User: The target is a single-stranded DNA-binding protein from Acidimicrobiaceae: MRSNTTTTMTAAMAASRQSRGESVNQVTLIGRLISSPDLRETPSGKHVTTVRIAVQAGYHSGFFDVVLWGQAAEFATRYLTKGRLVYVAGRLNSRQWHATDASTRRTVEIVANRLQALSRKSAPAAPAA

The starting nanobody, numbered sequentially along its chain, is: QVQLQESGGGSVQAGGSLKLSCAASGRIEGAYLMGWFRQAPGQDREFVATILDTGKAHYADSVKGRFTISRDNAKNTGYLQMNSLKPEDTAVYYCAALPLTWDSSPEPIEYWGQGTQVTVSS

In silico complex, binder last:
């Protein structure tokens, strides 16, 4: 049985776009990992990994960094490898940092709340281990 | 909805072999892990083997070298070849399928079969 909890704030938030905090920040992508995830641990002991996915966008591929925390990082490291087709849902996170030339730089990344390995029509047989 | 059905169980003499099958009806969205678990009377359910959609397999120490897990992704069917069976392999064997999905909400969806009896007599 899944959670019985329903989101109770949906109607209030839909009605008040101009109040502080009324924003929508959602992203959904399907793309391929360009490298295998590498699990890292922060000084506070939290697991994290960042993966870059390639997404076909017309004539070009777009590259997007996806940040995965905690169990998501462990999941990705355990089950995903370079080239894997994935579905990602999450939100954009904008970070500022200062480069060595004193300029302010801005990086946009995706913080995932759902990550799913996708099936493809296979080549002949999947290799055995 | 997805249902898993095990087959191939039965009774066999020690040293014998059985091959279990697990057919999935319906379609599991995305890639999924298949696995076999077993439960003997009065014992906790125990991991036996898993296989990724890529074919990578992992086994419990108690069955390594005797059991082989495989799958046919086109048929949505998993298999467990059990060789050199021992009386301690006697159990109800359960097939499981776990979508390779992570979600921040309480989780995960796991599909389980109803189980098939394997009895190994001395």
């Amino acid at each position: 049985m899944r959670s019985n909890t329903t989101t109770t704030m949906t109607a209030a938030m839909a009605a008040s776009r101009q109040s502080r905090g009324e924003s929508v920040n959602q992203v959904t992508l399907i793309g391929r990992l360009i490298s295998s995830p590498d699990l890292r641990e922060t000084p506070s002991g939290k697991h994290v990994t960042t993966v870059r996915i390639a997404v076909q966008a017309g004539y070009h591929s777009g590259f997007f960094d996806v940040v995965l925390w905690g169990q998501a990082a462990e999941f990705a490291t355990r089950y995903l490898t370079k080239g894997r087709l994935v579905y990602v849902a999450g939100r954009l996170n904008s970070r500022q940092w200062h480069a060595t030339d004193a300029s302010t730089r801005r990086t946009v990344e995706i913080v995932a709340n759902r990550l799913q390995a996708l099936s493809r029509k296979s080549a002949p047989a999947a290799p055995a281990a | 909805q997805v249902q898993l059905q095990e087959s191939g169980g039965g009774s066999v003499q020690a040293g014998g072999s059985l091959k279990l099958s697990c057919a999935a009806s319906g379609r599991i969205e995305g890639a999924y892990l298949m696995g076999w678990f077993r439960q003997a009377p009065g014992q906790d359910r125990e991991f036996v083997a898993t296989i990724l959609d890529t074919g990578k397999a992992h086994y419990a120490d108690s069955v390594k070298g005797r059991f082989t897990i495989s799958r046919d992704n086109a048929k949505n069917t998993g298999y467990l070849q059990m060789n050199s069976l021992k009386p301690e392999d006697t159990a109800v064997y359960y097939c499981a399928a776990l979508p390779l999905t992570w979600d921040s909400s309480p989780e995960p969806i796991e599909y389980w079969g109803q189980g098939t009896q394997v009895t190994v007599s001395s």

Expert: All structures and binding effects here are computed rather than measured, so they may be mistaken.

User: What does L100R do in the nanobody's CDR3?

Expert: It is predicted to be deleterious. L100 rests against the target's Y79 and A117 and shares a backbone hydrogen bond with A117. With arginine, no reliable binding pose emerges. A long, charged side chain probably suits this nonpolar patch poorly, so the starting design remains the current lead.

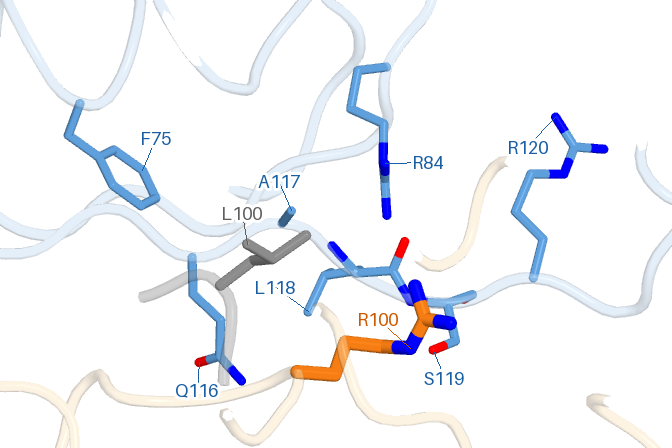
L100R is laid onto the earlier pose near the target's F75, R84 and A117, with the old side chain gray, the new one orange and target residues blue. Dashes in these pictures mark polar contacts in a single prediction; the text goes by what most predictions agree on, which may be fewer bonds.

User: What about G55V in CDR2?

Expert: Predicted affinity decreases. G55 has no consistent contact with the target, yet the valine variant cannot be placed with confidence. Contacts don't explain this, though the loop may need a backbone shape that glycine adopts more easily.

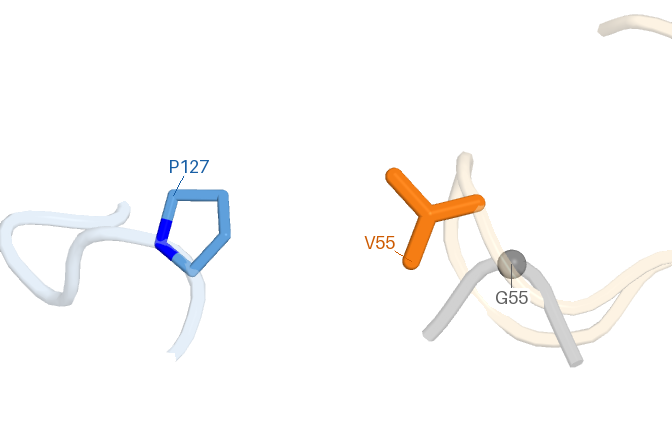
G55V is shown with the target's P127.

User: How does T101D in CDR3 fare?

Expert: This mutation is predicted to destabilize the complex. T101 lies against the target's R114 and Q116, and with aspartate the pose becomes uncertain. An acid beside arginine might look attractive, but the position may depend more on nonpolar contact, which threonine's methyl group can supply.

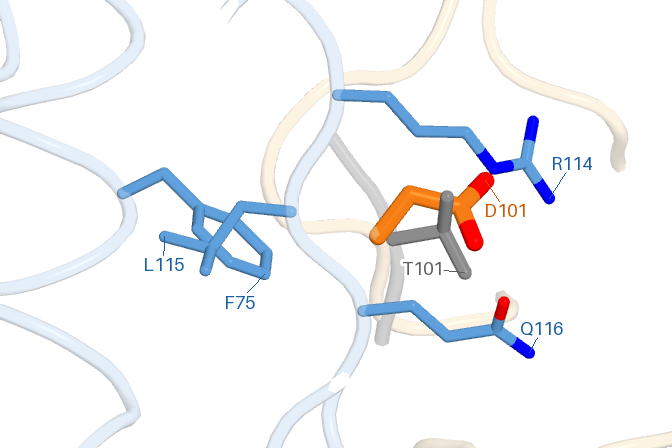
T101D is overlaid on the earlier pose beside the target's R114, L115 and Q116.

User: And A31Y, L100K and D103N together?

Expert: The combination is predicted to be damaging. In the current lead, A31 in CDR1 and L100 both touch the target's A117 and hydrogen-bond to its backbone, while D103 forms a salt bridge with its R114. The variant has no dependable pose. Added bulk, a new charge or the lost acid could each be responsible.

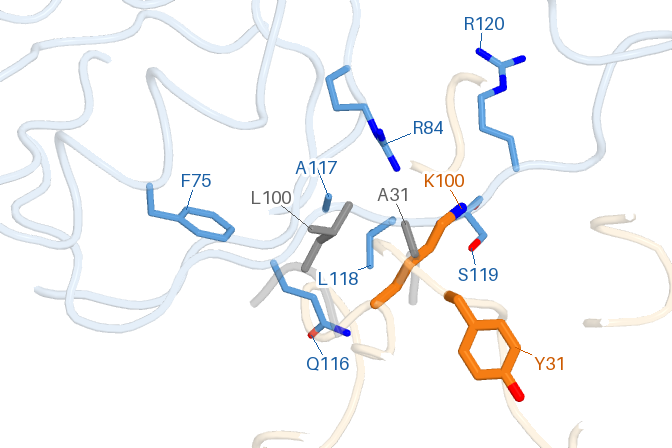
L100K and A31Y are superimposed on the earlier pose near the target's F75, R84 and A117.

User: What if the only mutation is A31E?

Expert: It is predicted to diminish binding. Alanine sits against the target's A117 with their backbones hydrogen-bonded, whereas glutamate leaves the binding mode unresolved. Such a close approach may leave little room for a larger side chain, which would also fit the design containing tyrosine here.

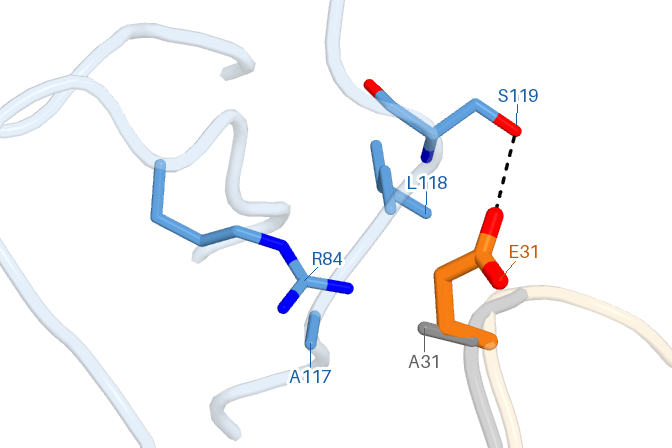
A31E appears with the target's R84, A117, L118 and S119.

User: What happens with D103Y?

Expert: Predicted affinity falls. D103 lies along the target's R114 and pairs with its positive charge. Tyrosine cannot make that salt bridge, and no convincing pose is found. The negative charge probably matters, consistent with the design containing D103N. The starting sequence is still the current lead.

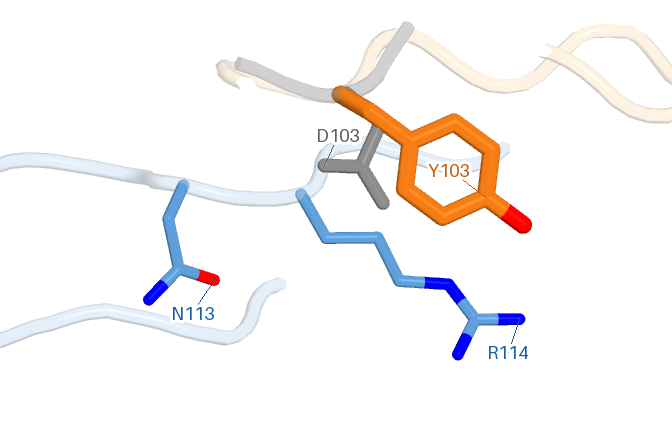
D103Y is drawn with the target's N113 and R114.

User: Further along CDR3, what does P106R do?

Expert: It is predicted to boost binding greatly, and this design becomes the current lead. P106 has no lasting target contact, and the arginine ends up near the target's R114, a like charge that would ordinarily repel it. Elsewhere, the nanobody's S104 gains a hydrogen bond to the backbone of the target's N113, while T101 loses contact with R114. The arginine's own contacts don't explain the gain. Replacing the rigid proline may let the loop settle better against the target's strand.

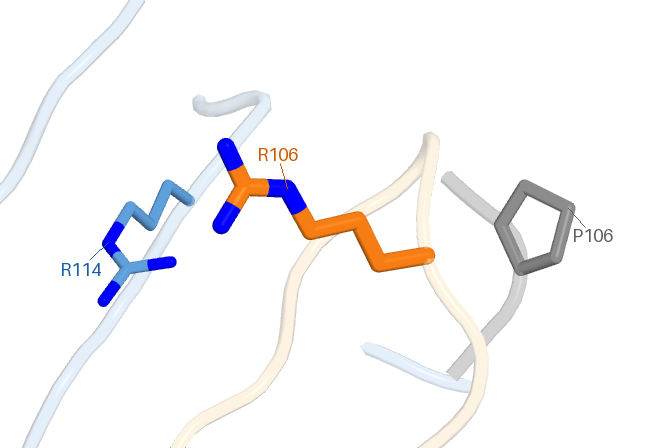
P106R is shown with the target's R114.

User: With R106 in place, how does L100Q fare?

Expert: It is predicted to be strongly deleterious. Leucine supplies contacts with the target's Y79 and A117, and with glutamine the complex has no well-defined arrangement. Since glutamine is uncharged and close to leucine in size, polarity itself seems unwelcome here.

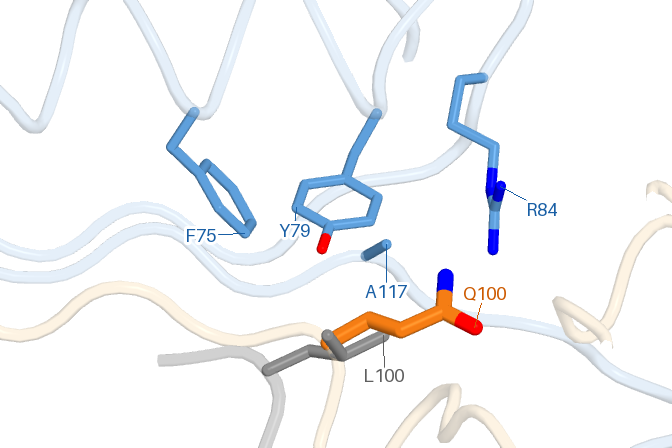
L100Q is pictured among the target's F75, Y79, R84 and A117.

User: What about G30V and L33F in CDR1, with D53S in CDR2?

Expert: Predicted affinity drops sharply. In the current lead, G30's backbone hydrogen-bonds to the target's S119, L33 grazes Y79, and D53 makes a salt bridge with R84. The variant cannot be positioned reliably. Crowding in CDR1 and loss of the charge pair are both plausible causes, but this design cannot separate them.

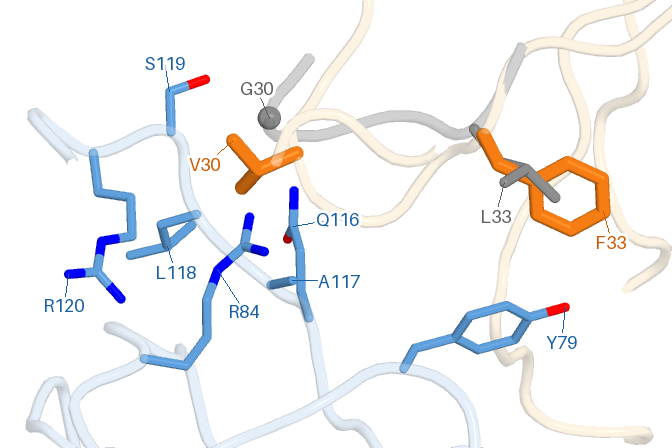
L33F and G30V are laid onto the earlier pose near the target's Y79, R84 and S119.

User: What is the effect of W102N in CDR3?

Expert: It is predicted to destabilize the complex severely. W102 reaches the target's helix at Q71, A72 and F75 and its strand at A112, N113 and R114, while forming a backbone hydrogen bond with L115. Asparagine yields no credible pose. Its small, polar side chain probably cannot fill the space that tryptophan's double ring spans.

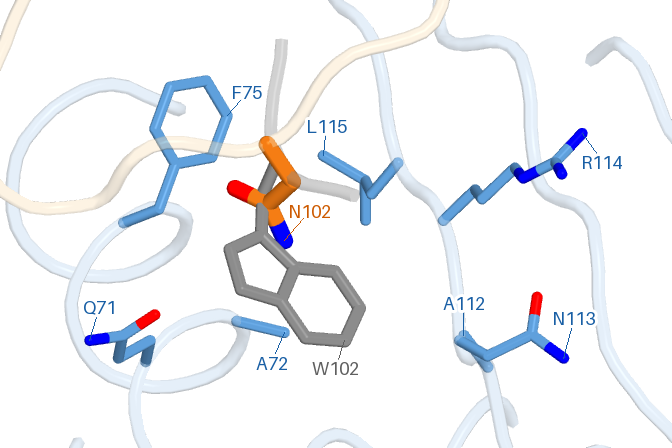
W102N is shown with the target's Q71, A72, F75 and A112 through L115.

User: And T101I, next door?

Expert: This one is predicted to be beneficial, and it joins R106 in the current lead. Isoleucine keeps threonine's contact with the target's Q116, and the neighboring L100 now also reaches the target's F75. Isoleucine retains a branched shape that suits an extended backbone while adding nonpolar surface. That may seat the loop more snugly, and it fits the opposite result with aspartate.

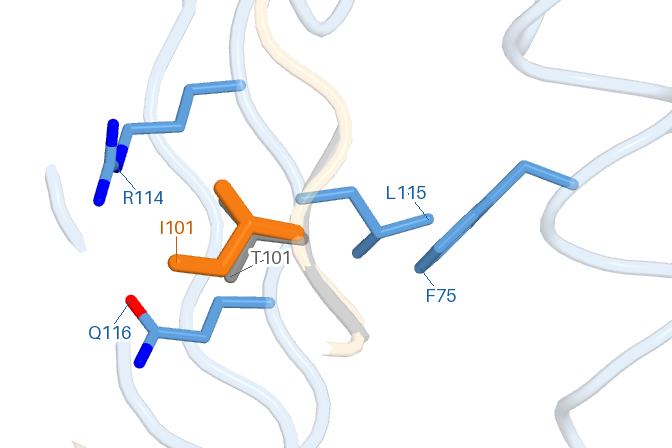
T101I appears beside the target's F75, R114, L115 and Q116.

User: How does L100Y compare with that design?

Expert: It is predicted to diminish binding, so leucine stays. Tyrosine preserves the contacts with the target's F75, Y79 and A117, including the backbone hydrogen bond, and adds one with R84. However, the nanobody's W102 loses touch with the target's A112. The ring seems to suit this patch better than arginine or glutamine, but its bulk may shift the loop.

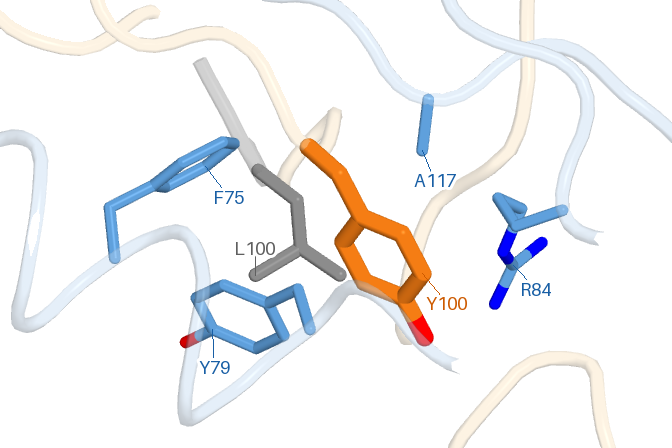
L100Y is drawn with the target's F75, Y79, R84 and A117.

User: What do L98I, L100H and S104V do together in CDR3?

Expert: They are predicted to be highly damaging. Beforehand, L98 only brushes the target's Y79, L100 meets F75, Y79 and A117, and S104 hydrogen-bonds to N113 through both backbone and side chain. Afterward, the pose is undetermined. Histidine brings polarity to the leucine site and valine removes serine's hydroxyl, though no single mutation can be blamed.

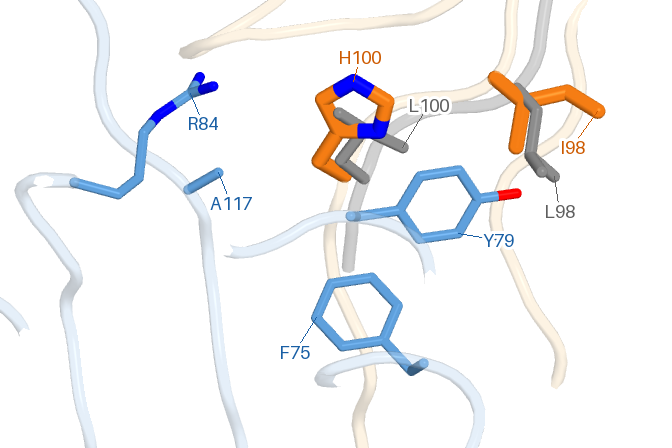
L100H and L98I are shown near the target's F75, Y79, R84 and A117.

User: What about K56S in CDR2, with L98K and E107P in CDR3?

Expert: Predicted affinity increases, and all three are carried into the current lead. Positions 56 and 107 make no persistent target contact before or after, and K98 skims the target's Y79 just as leucine does. The contacts therefore don't account for the gain. An effect on loop shape is possible, but the credit belongs to the set.

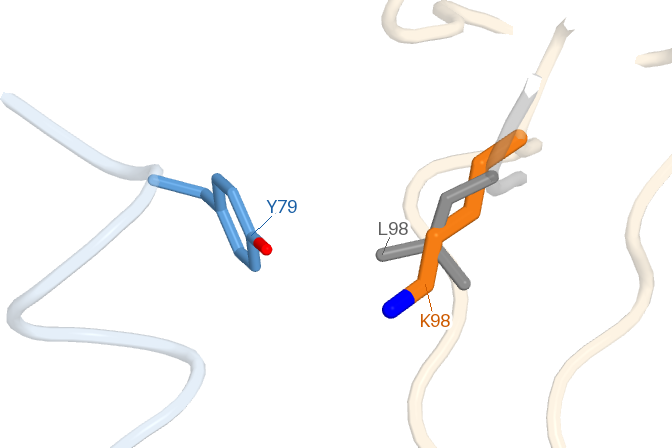
L98K is pictured with the target's Y79.

User: How does S105N in CDR3 fare?

Expert: It is predicted to be neutral. Neither serine nor asparagine engages the target consistently, so exchanging these small polar residues probably leaves the interface much as it is. The current lead keeps S105.

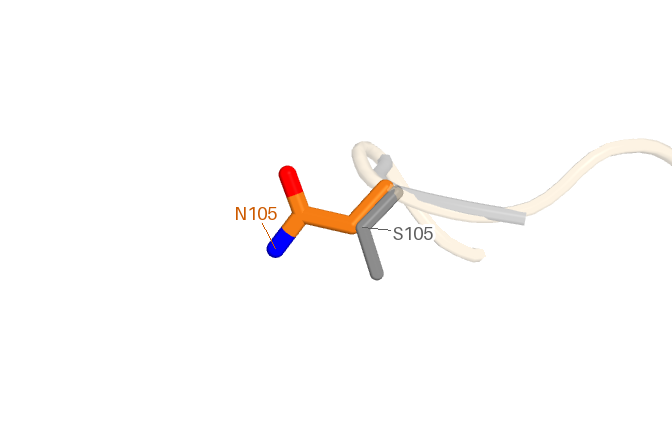
S105N is shown with no target residue close enough to draw.

User: What does D53L do?

Expert: The mutation is predicted to destabilize the complex. Leucine still touches the target's R84 but cannot form aspartate's salt bridge. The nanobody's L33 gains fuller contact with the target's Y79, while W102 loses contact with Q71. Nonpolar contact apparently does not make up for the charge pair, and D53 stays.

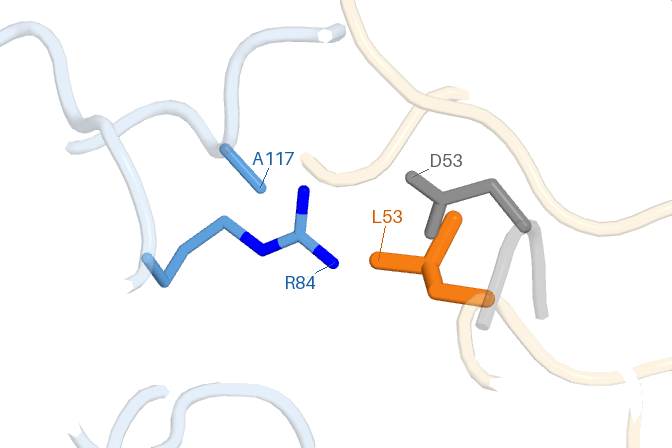
D53L appears with the target's R84 and A117.

User: And K98L, I101T and W102Y together?

Expert: Predicted affinity decreases steeply. L98 lacks lysine's light touch on the target's Y79, and T101 still meets Q116. Y102 retains Q71, A72, F75, N113 and the backbone bond with L115, but loses A112 and R114. The smaller ring probably covers the strand less well. However, this design also undoes the favorable T101I and part of the favorable triple mutation, so tyrosine's share is unknown.

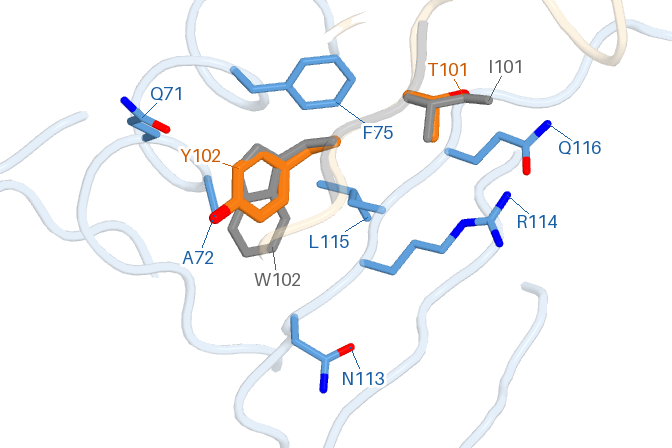
W102Y and I101T are drawn with the target's Q71, A72, F75 and N113 through Q116.

User: What happens with D53N?

Expert: It is predicted to be deleterious, leaving the current lead unchanged. The salt bridge to the target's R84 gives way to faint contacts with R84 and S119. Asparagine has nearly aspartate's shape without its charge, so this result and D53L both point to the charge as the useful feature.

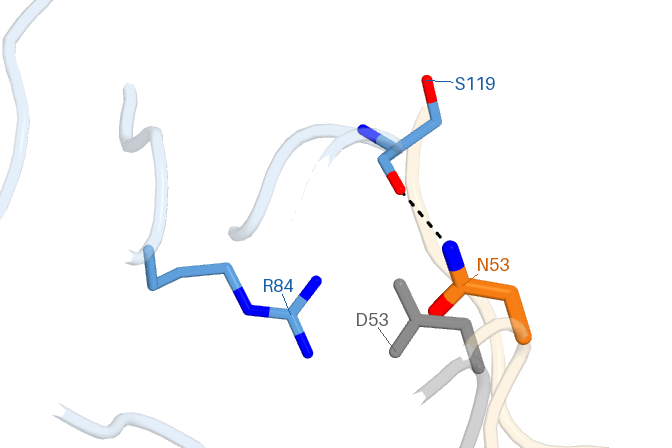
D53N is shown with the target's R84 and S119.

User: Which design is best overall?

Expert: The best carries K56S, L98K, T101I, P106R and E107P. Its predicted binding is far better than the starting design's, with moderate confidence in the modelled interface.

Its sequence is: QVQLQESGGGSVQAGGSLKLSCAASGRIEGAYLMGWFRQAPGQDREFVATILDTGSAHYADSVKGRFTISRDNAKNTGYLQMNSLKPEDTAVYYCAAKPLIWDSSRPPIEYWGQGTQVTVSS

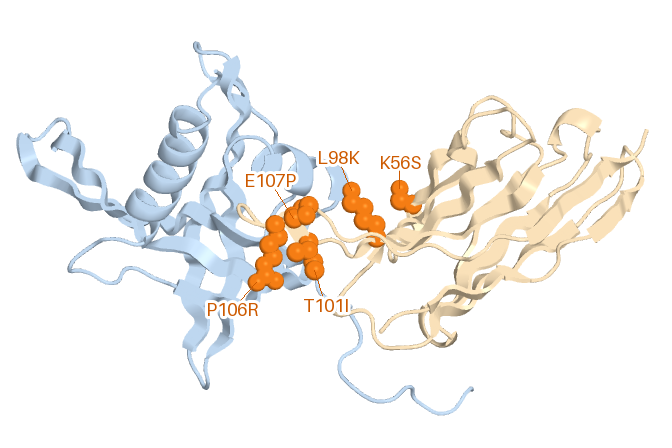
The whole final complex is shown with the target pale blue, the nanobody pale orange and the side chains that differ from the start as orange spheres.

User: What does this target want from a binder?

Expert: The predictions favor a CDR3 that runs along the target's strand from A112 to A117, held by backbone hydrogen bonds from the nanobody's L100, W102 and S104. They favor leucine at 100 against the target's F75, Y79 and A117, a branched nonpolar residue at 101 beside Q116, and tryptophan at 102 spanning helix and strand.

Around that core, they favor aspartates at 53 and 103 to pair with the target's R84 and R114, and a small residue at 31 against A117. L52 contacts the target's Y79 and S104's hydroxyl bonds to N113, though neither is tested alone. Glycine is preferred to valine at 55, and arginine strongly to proline at 106, possibly through loop shape.

The changes to avoid, on these predictions, are polar or bulkier residues at 100, an acid at 101, a smaller side chain at 102, a larger one at 31, and removal of either aspartate's charge.